Design review of a minibinder against a plant EF-hand protein

Target, an EF-hand domain-containing protein from Mesangiospermae, or possibly one domain of it: MIKVQSVFSTLERGRGFLSLEEVYEALIKLGFSLDSPAFYTVCESFDKSKKGMIQLDEFISLCIFVQSARNLFNSFDTSKQGRVTLDFNQFVYCTANCRI

Starting design, a 93-residue minibinder: SPQRRRNKARMEELIAELRRLVEELQRLKARLKRLAAAEQSEEIQAKIAKTGDKIGRTWRKIAKVLAELSRLQEATPDPEIAAQIEELWKRVN

The site was mostly helical, and the starting binder met it with three helices. The first lay against the target's Tyr93, Ala96 and Asn97. The second ran from the target's Asn89, past Arg99 and Ile100 at its C-terminal end, to a largely hydrophobic surface formed by Leu56, Ile60 and Ile64. The third reached the target's Met1, Ile2 and Ile64.

All structures and binding outcomes described here came from computation, and none was measured. Each candidate was made from the best design so far, called the template, and compared with it. Changes always refer to binder residues.

The first candidate combined Ile48Met and Ser70Phe, both in the second helix, and ranked higher than the starting design. Ile48 had only grazed the target's Val92 and Ala96, whereas methionine packed against Val92 and Tyr93. Ser70 had rested on the target's Gln5, and phenylalanine kept that contact while reaching Met1 and Ile60, although the binder's Ile85 lost its own contact with Met1. Both new side chains plausibly covered hydrophobic surface that had been underused, but their contributions could not be separated. This candidate became the template.

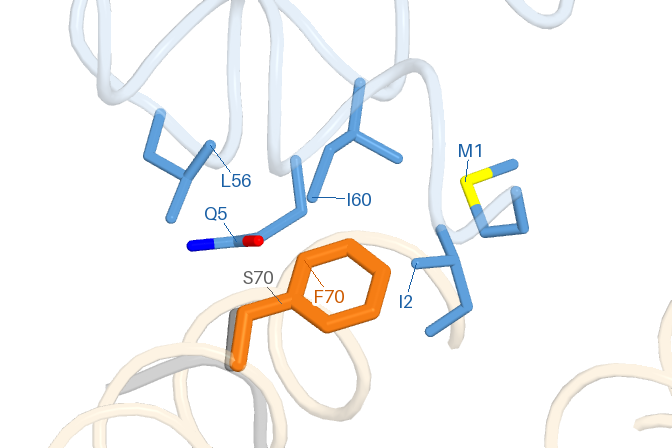
Ser70Phe beside the target's Met1, Ile2, Gln5, Leu56 and Ile60, with the old side chain in gray, the new one in orange and target residues in blue. In every panel, a dashed line is a polar contact in that particular model; a bond that most other predictions lack is treated as absent in the text.

Phe70Leu scored below the template. Leucine still packed on the target's Met1 and Gln5 and formed a backbone hydrogen bond to Gln5, but it no longer reached Ile60. Elsewhere, the binder's Ile85 regained Met1, and its Arg60 lost a hydrogen bond to the backbone of the target's Ile100. The aromatic ring probably spanned this patch better than a smaller aliphatic group could, and Phe70 was kept.

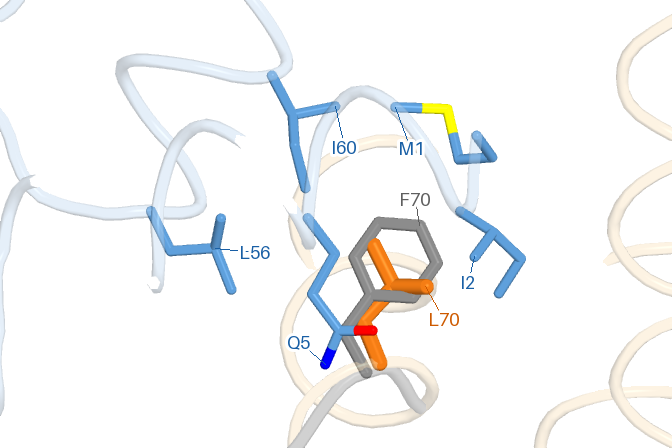
Phe70Leu with the target's Met1, Ile2, Gln5, Leu56 and Ile60.

A candidate carrying Gly52Gln in the second helix and Glu86Ala in the third ranked worse. Gly52 had made little contact, while glutamine packed on the target's Ala96 and Arg99 and hydrogen-bonded to their backbone. Alanine gave up the hydrogen bonds from Glu86 to the backbone of the target's Met1 and Ile2. The first helix also loosened, as the binder's Lys29 lost its hydrogen bond to Asn97 and its Leu32 came off Tyr93 and Ala96. The glutamine may have gained its contacts by pushing that helix aside, though either change could have been responsible. Neither was kept.

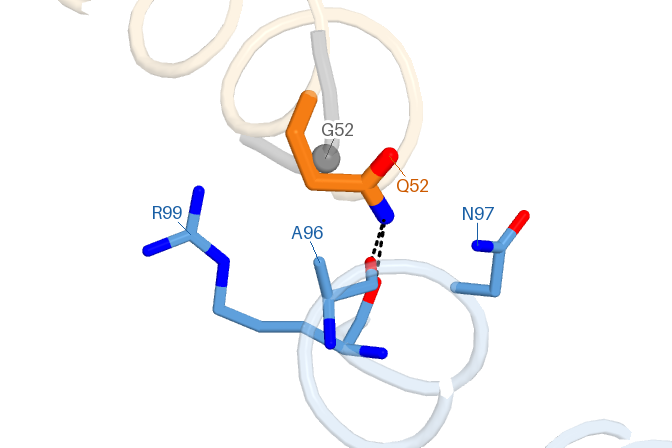
Gly52Gln with the target's Ala96, Asn97 and Arg99.

Glu74Met, in the second helix, ranked about level with the template and was not adopted. Glutamate had hydrogen-bonded to the target's Ser9, and methionine only brushed Gln5 and Ser9. That polar contact at the edge of the site seemed to contribute little, perhaps because water could satisfy the same groups.

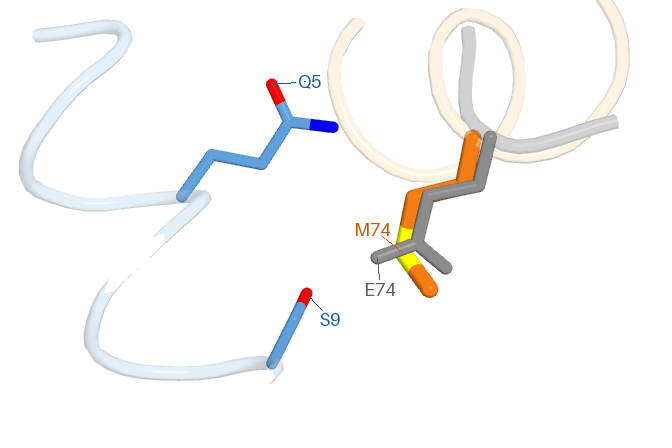
Glu74Met near the target's Gln5 and Ser9.

With Ala67Tyr in the second helix and Asn93Asp at the binder's C-terminus, the next candidate was predicted to bind worse. Tyrosine added the target's Ile60 to the Leu56 and Asp57 contacts that alanine had made. Aspartate hydrogen-bonded to the target's Gln67 and Asn71, which asparagine had hardly reached. However, the binder's Ala63 lost its packing on Ile60, and its Lys29 and Arg60 lost their hydrogen bonds to the target. One reading was that the large ring disturbed the seating of the helix, although the pair left this unproven. The template stood.

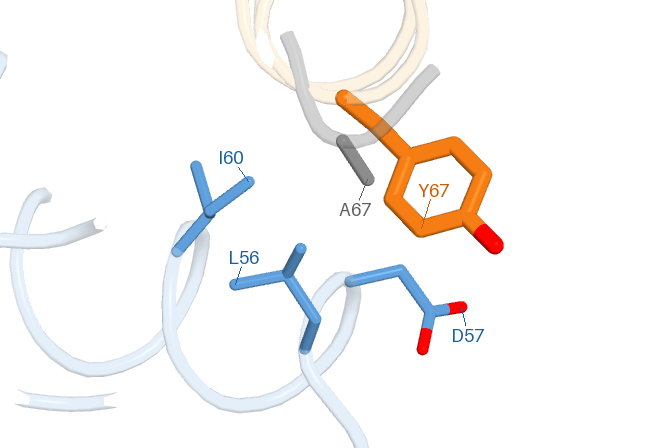
Ala67Tyr against the target's Leu56, Asp57 and Ile60.

Leu32Met in the first helix, together with Asp53Ser in the second, left the ranking essentially unchanged. Methionine kept leucine's packing on the target's Tyr93 and Ala96 but not on Asn97. Serine gave up the salt bridge from Asp53 to the target's Arg99, while the backbone of the binder's Ala49 gained a hydrogen bond to that arginine. The salt bridge appeared dispensable in this combination, possibly because the new bond compensated for it. Neither change was carried forward.

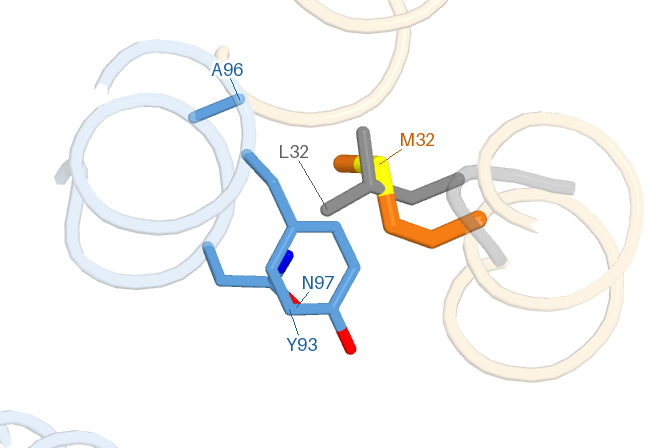
Leu32Met with the target's Tyr93, Ala96 and Asn97.

Leu66Phe in the second helix and Trp89Glu in the third together scored far below the template. Leucine had packed on the target's Met1 and Ile60, and phenylalanine retained only Met1. Tryptophan had bridged the target's Met1 and Ile64, whereas glutamate stayed on Met1, hydrogen-bonded to its backbone and left Ile64. The binder's Lys29, Glu74 and Glu86 also lost hydrogen bonds. Withdrawing from both isoleucines and bringing a charge near hydrophobic surface was a likely cause, but the cost could not be divided between the changes. Both were dropped.

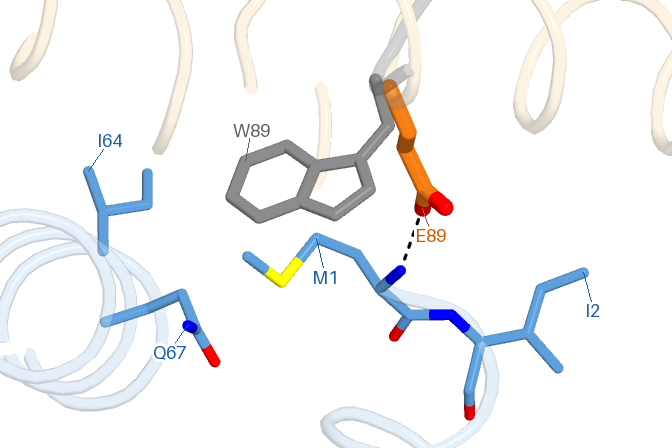
Trp89Glu with the target's Met1, Ile2, Ile64 and Gln67.

The pairing of Gln45Tyr in the second helix with Glu86Phe in the third ranked neither higher nor lower. Glutamine had packed on the target's Phe88 and hydrogen-bonded to Asn89, and tyrosine exchanged that bond for broader packing across Phe88, Asn89 and Val92. Phenylalanine made no lasting contact in place of the bonds from Glu86 to the target's N-terminal backbone. A gain may have offset a loss, or both may have mattered little. The template was retained, although Glu86 had proved replaceable in this setting.

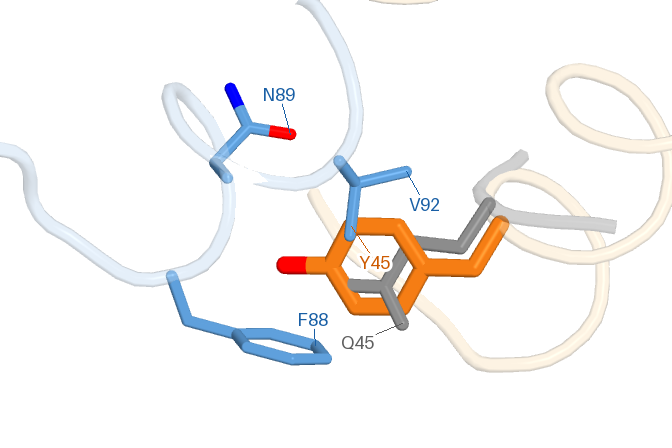
Gln45Tyr beside the target's Phe88, Asn89 and Val92.

Lys29Leu in the first helix, combined with Gly52Tyr, ranked far lower and was discarded. In the template, Lys29 had hydrogen-bonded to the target's Asn97, and Gly52 had lain near Ala96 and Arg99. The candidate could not be placed on the target with confidence, so no new contacts could be read. Leucine could not have made the lysine's bond, and tyrosine may have been too large for the space over the glycine. Crowding would also fit the earlier glutamine candidate, but position 52 was never changed alone.

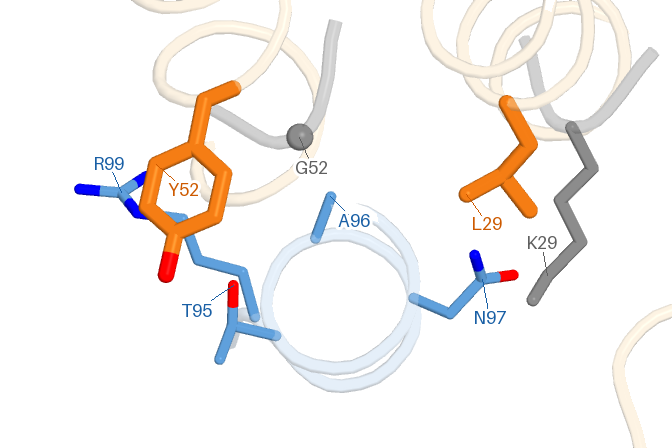
Gly52Tyr and Lys29Leu with the target's Thr95, Ala96, Asn97 and Arg99.

On its own, Arg60Met in the second helix was predicted to bind worse than the template. Arginine had packed on the target's Ile100 and hydrogen-bonded to its backbone, despite lying near the like-charged Lys48 of the target. Methionine removed that possible repulsion but held no stable contact. The interaction with Ile100 seemed to be worth more than the nearby charge cost, and arginine stayed.

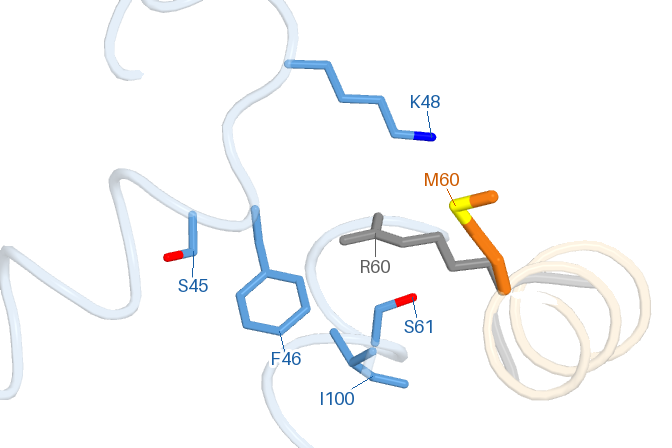
Arg60Met with the target's Ser45, Phe46, Lys48, Ser61 and Ile100.

When Arg60Glu was joined by Ala67Arg, the candidate ranked much worse. Glutamate might have complemented the target's Lys48, but it formed no salt bridge and scarcely met Ile100. The new arginine packed on the target's Leu56 and Asp57, as alanine had, and likewise formed no salt bridge. The binder's Ala63 came away from Ile60 and Ser61, and its Glu74 from Ser9. Charges that looked complementary apparently did not make up for the poorer fit, and both changes were set aside.

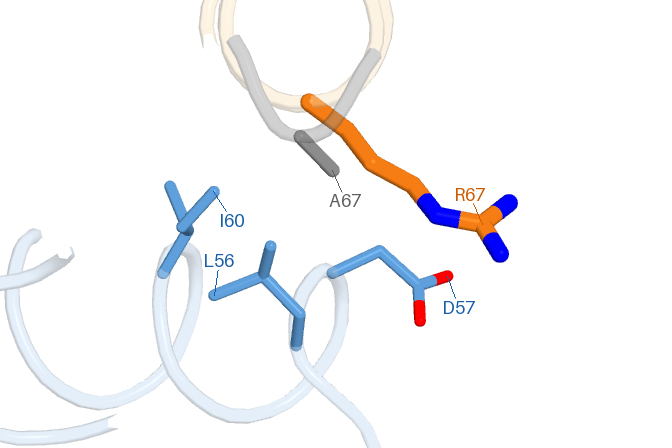
Ala67Arg against the target's Leu56, Asp57 and Ile60.

Gly56Met, a single change in the second helix, scored far below the template. Glycine had sat near the target's Arg99 and Ile100 with little contact, and methionine packed on both. In exchange, the binder's Arg60 lost both its packing and its hydrogen bond at Ile100, and its Lys29 lost Asn97. The absence of a side chain had probably left room for the target's C-terminal end to settle against the helix. Gly56 was kept.

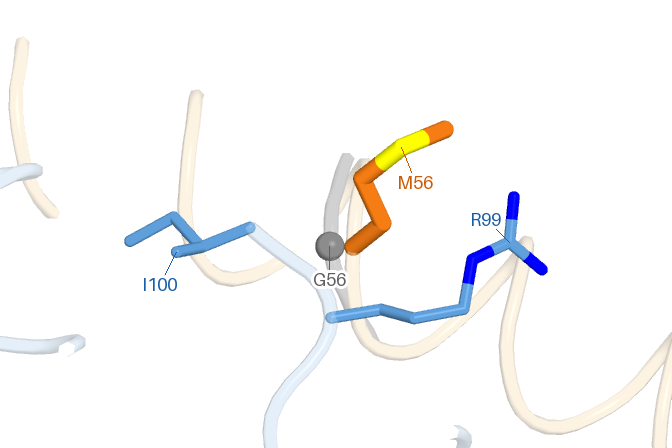
Gly56Met beside the target's Arg99 and Ile100.

Arg60Ser with Ala67Glu ranked lower, and the template remained in place. Serine, much shorter than arginine, only grazed the target's Ile100. Glutamate added packing on the target's Ile60 to that on Leu56 and Asp57, but put a negative charge beside Asp57. The binder's Ala63 again lost Ile60 and Ser61, while its Phe70 and Ala82 picked up the target's Ile2 and its Trp89 picked up Gln67. This pattern suggested a shift of the binder away from its close central fit.

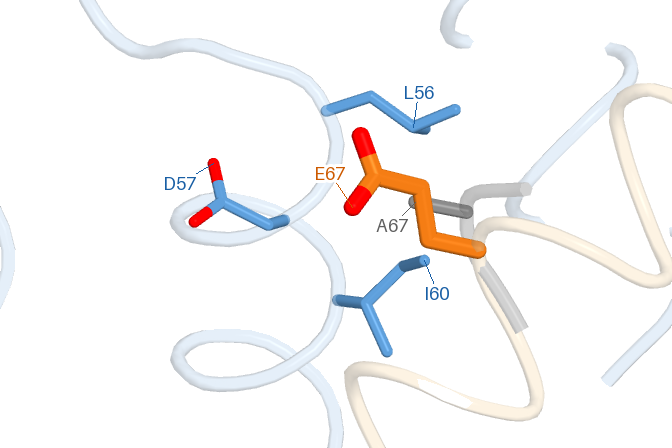
Ala67Glu with the target's Leu56, Asp57 and Ile60.

Ala36Phe, in the first helix, was predicted to bind better. Alanine had touched only the target's Tyr93, whereas phenylalanine packed on both Tyr93 and Gln90, with no contacts lost elsewhere. This end of the site apparently had room for a ring, which could cover more of the tyrosine and the neighboring glutamine without displacing the helix. The candidate became the new template.

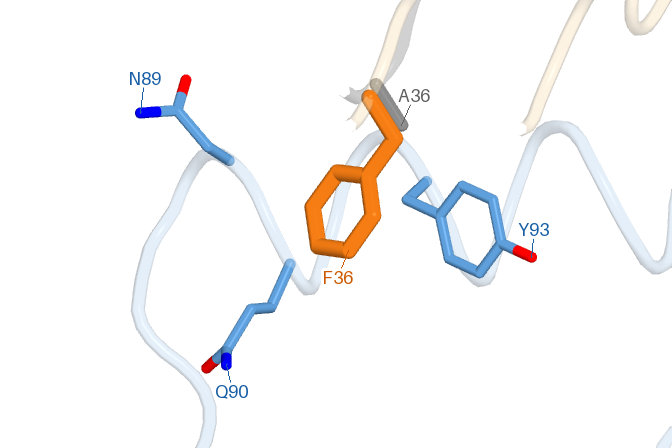
Ala36Phe with the target's Asn89, Gln90 and Tyr93.

Arg60Val scored below this template and was not kept. Here arginine had packed on the target's Ile100 without the backbone hydrogen bond, and valine made only slight contact. The binder's Met48 also lost the target's Tyr93. Methionine, glutamate, serine and valine had all failed to hold Ile100, which suggested that arginine's long reach and charged tip suited the position better than hydrophobicity alone.

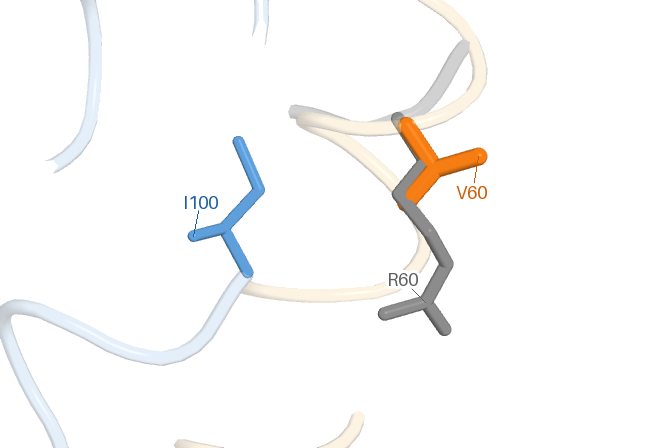
Arg60Val near the target's Ile100.

Ala67Met, with no accompanying change, ranked far lower. Methionine contacted the same target residues as alanine, Leu56 and Asp57, but the binder's Ala63 lost Ile60 and Ser61 and its Phe70 lost Leu56. Every larger residue tried at position 67, whether aromatic, charged or aliphatic, had pulled Ala63 off the target's Ile60. This isolated change supported size as the common problem, with the side chain probably wedging the helices apart. Ala67 stayed.

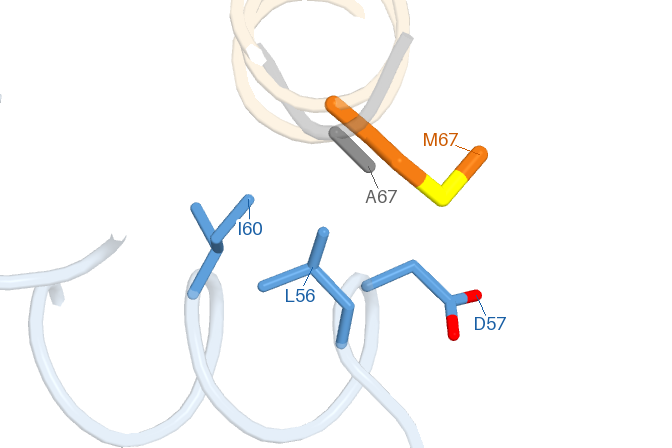
Ala67Met against the target's Leu56, Asp57 and Ile60.

The candidate with Leu66Glu and Arg71Ile, both in the second helix, ranked worse and was dropped. Glutamate packed on the target's Met1 and made a backbone hydrogen bond to Gln5, but gave up leucine's contact with Ile60, which the binder's Phe70 also lost. Arg71 had only skimmed the target's Leu56, and isoleucine found no consistent partner. Position 66 was the likelier cause, since both replacements tried there had left Ile60, although neither was tested alone.

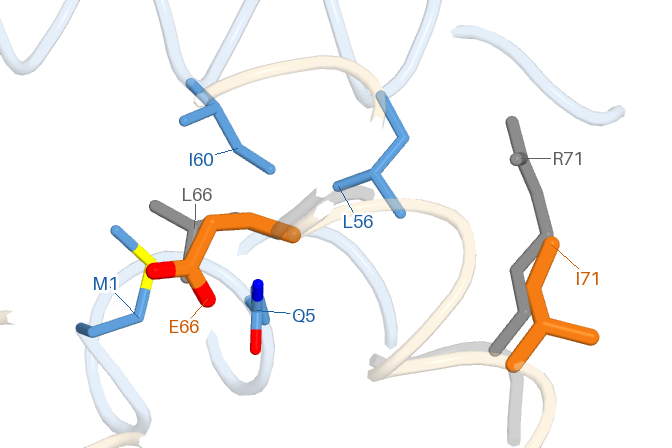
Leu66Glu and Arg71Ile with the target's Met1, Gln5, Leu56 and Ile60.

Leu32Ala with Ala63Met was predicted to bind far worse. Leu32 had covered the target's Tyr93, Ala96 and Asn97, and Ala63 had sat against Ile60 and Ser61. No reliable bound arrangement emerged, so the explanation rested on the old contacts alone. Alanine may have left a gap where leucine or methionine had packed, while the new methionine may have crowded a close approach between helices. The template was unchanged.

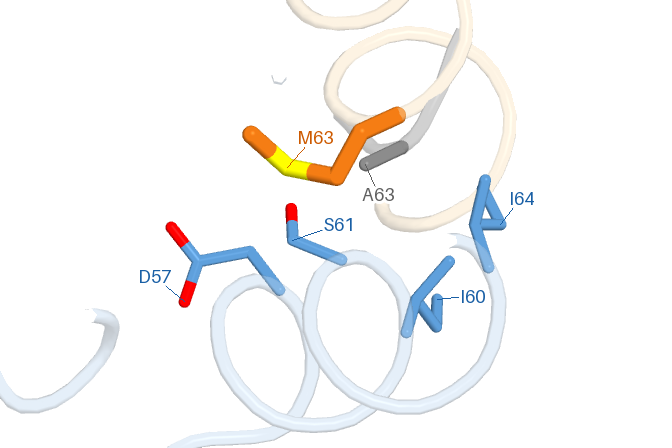
Ala63Met with the target's Asp57, Ile60, Ser61 and Ile64.

Trp59Val and Arg71Asn, both in the second helix, together ranked far higher than the template. Tryptophan had packed on the target's Ile64 and Ile100, and valine kept only Ile64. Asparagine, like arginine, hardly touched the target's Leu56. The gains appeared elsewhere in the binder, where Lys29 hydrogen-bonded to the backbone of the target's Asn97, the Ala49 backbone bonded to Arg99, and Lys64 packed on Asp57, although Arg60 lost its packing on Ile100. Removing the bulky indole may have let the binder settle more closely, but the contacts did not fully explain so large a gain, and neither change was isolated. Both were kept.

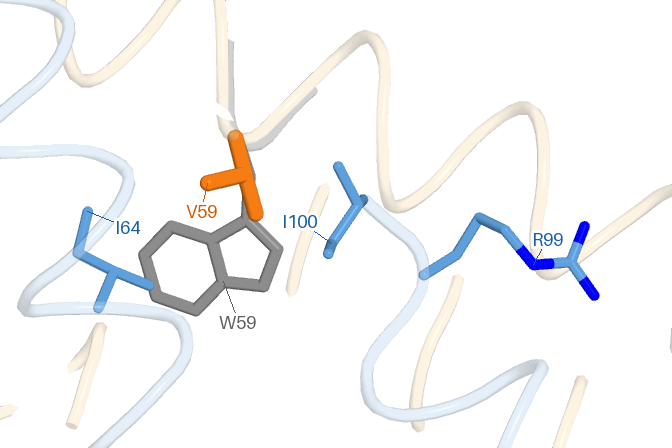
Trp59Val with the target's Ile64, Arg99 and Ile100.

That candidate was the best design overall, carrying Ile48Met, Ser70Phe, Ala36Phe, Trp59Val and Arg71Asn. It ranked far above the starting design, and its interface was predicted with confidence.

Final design: SPQRRRNKARMEELIAELRRLVEELQRLKARLKRLFAAEQSEEIQAKMAKTGDKIGRTVRKIAKVLAELFNLQEATPDPEIAAQIEELWKRVN

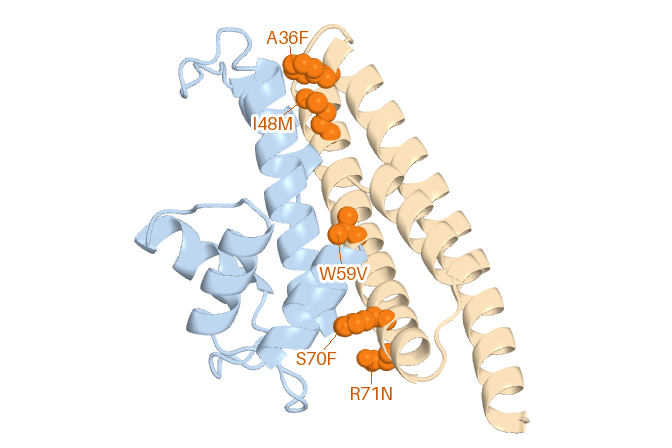
The whole final complex, with the target in pale blue, the binder in pale orange and the side chains that differ from the start as orange spheres.

The predictions favored a binder with hydrophobic packing at both ends of the site and small residues between them. Around the target's Tyr93, that meant phenylalanine at binder position 36, methionine at 48, and leucine or a similar side chain at 32. Across the target's Met1, Gln5, Leu56, Ile60 and Ile64, it meant phenylalanine at 70, supported by Leu66 and Trp89. In the middle, the case for staying small was clearest for Gly56 and Ala67, while paired changes pointed the same way for Gly52, Ala63 and Val59.

Among the binder's polar residues, Arg60 was preferred to every replacement tried and hydrogen-bonded to the backbone of the target's Ile100 in the final model. Lys29 on the target's Asn97 and Lys64 on Asp57 also belonged to that interface, though neither was tested alone. Glu74 appeared replaceable, as did Gln45, Asp53 and Glu86 in particular combinations. The predictions argued against putting charges in place of the hydrophobic side chains over the target's Ile60 and Ile64, and above all against adding bulk where the second helix lay close to the target, since the contacts gained there repeatedly came at the expense of their neighbors.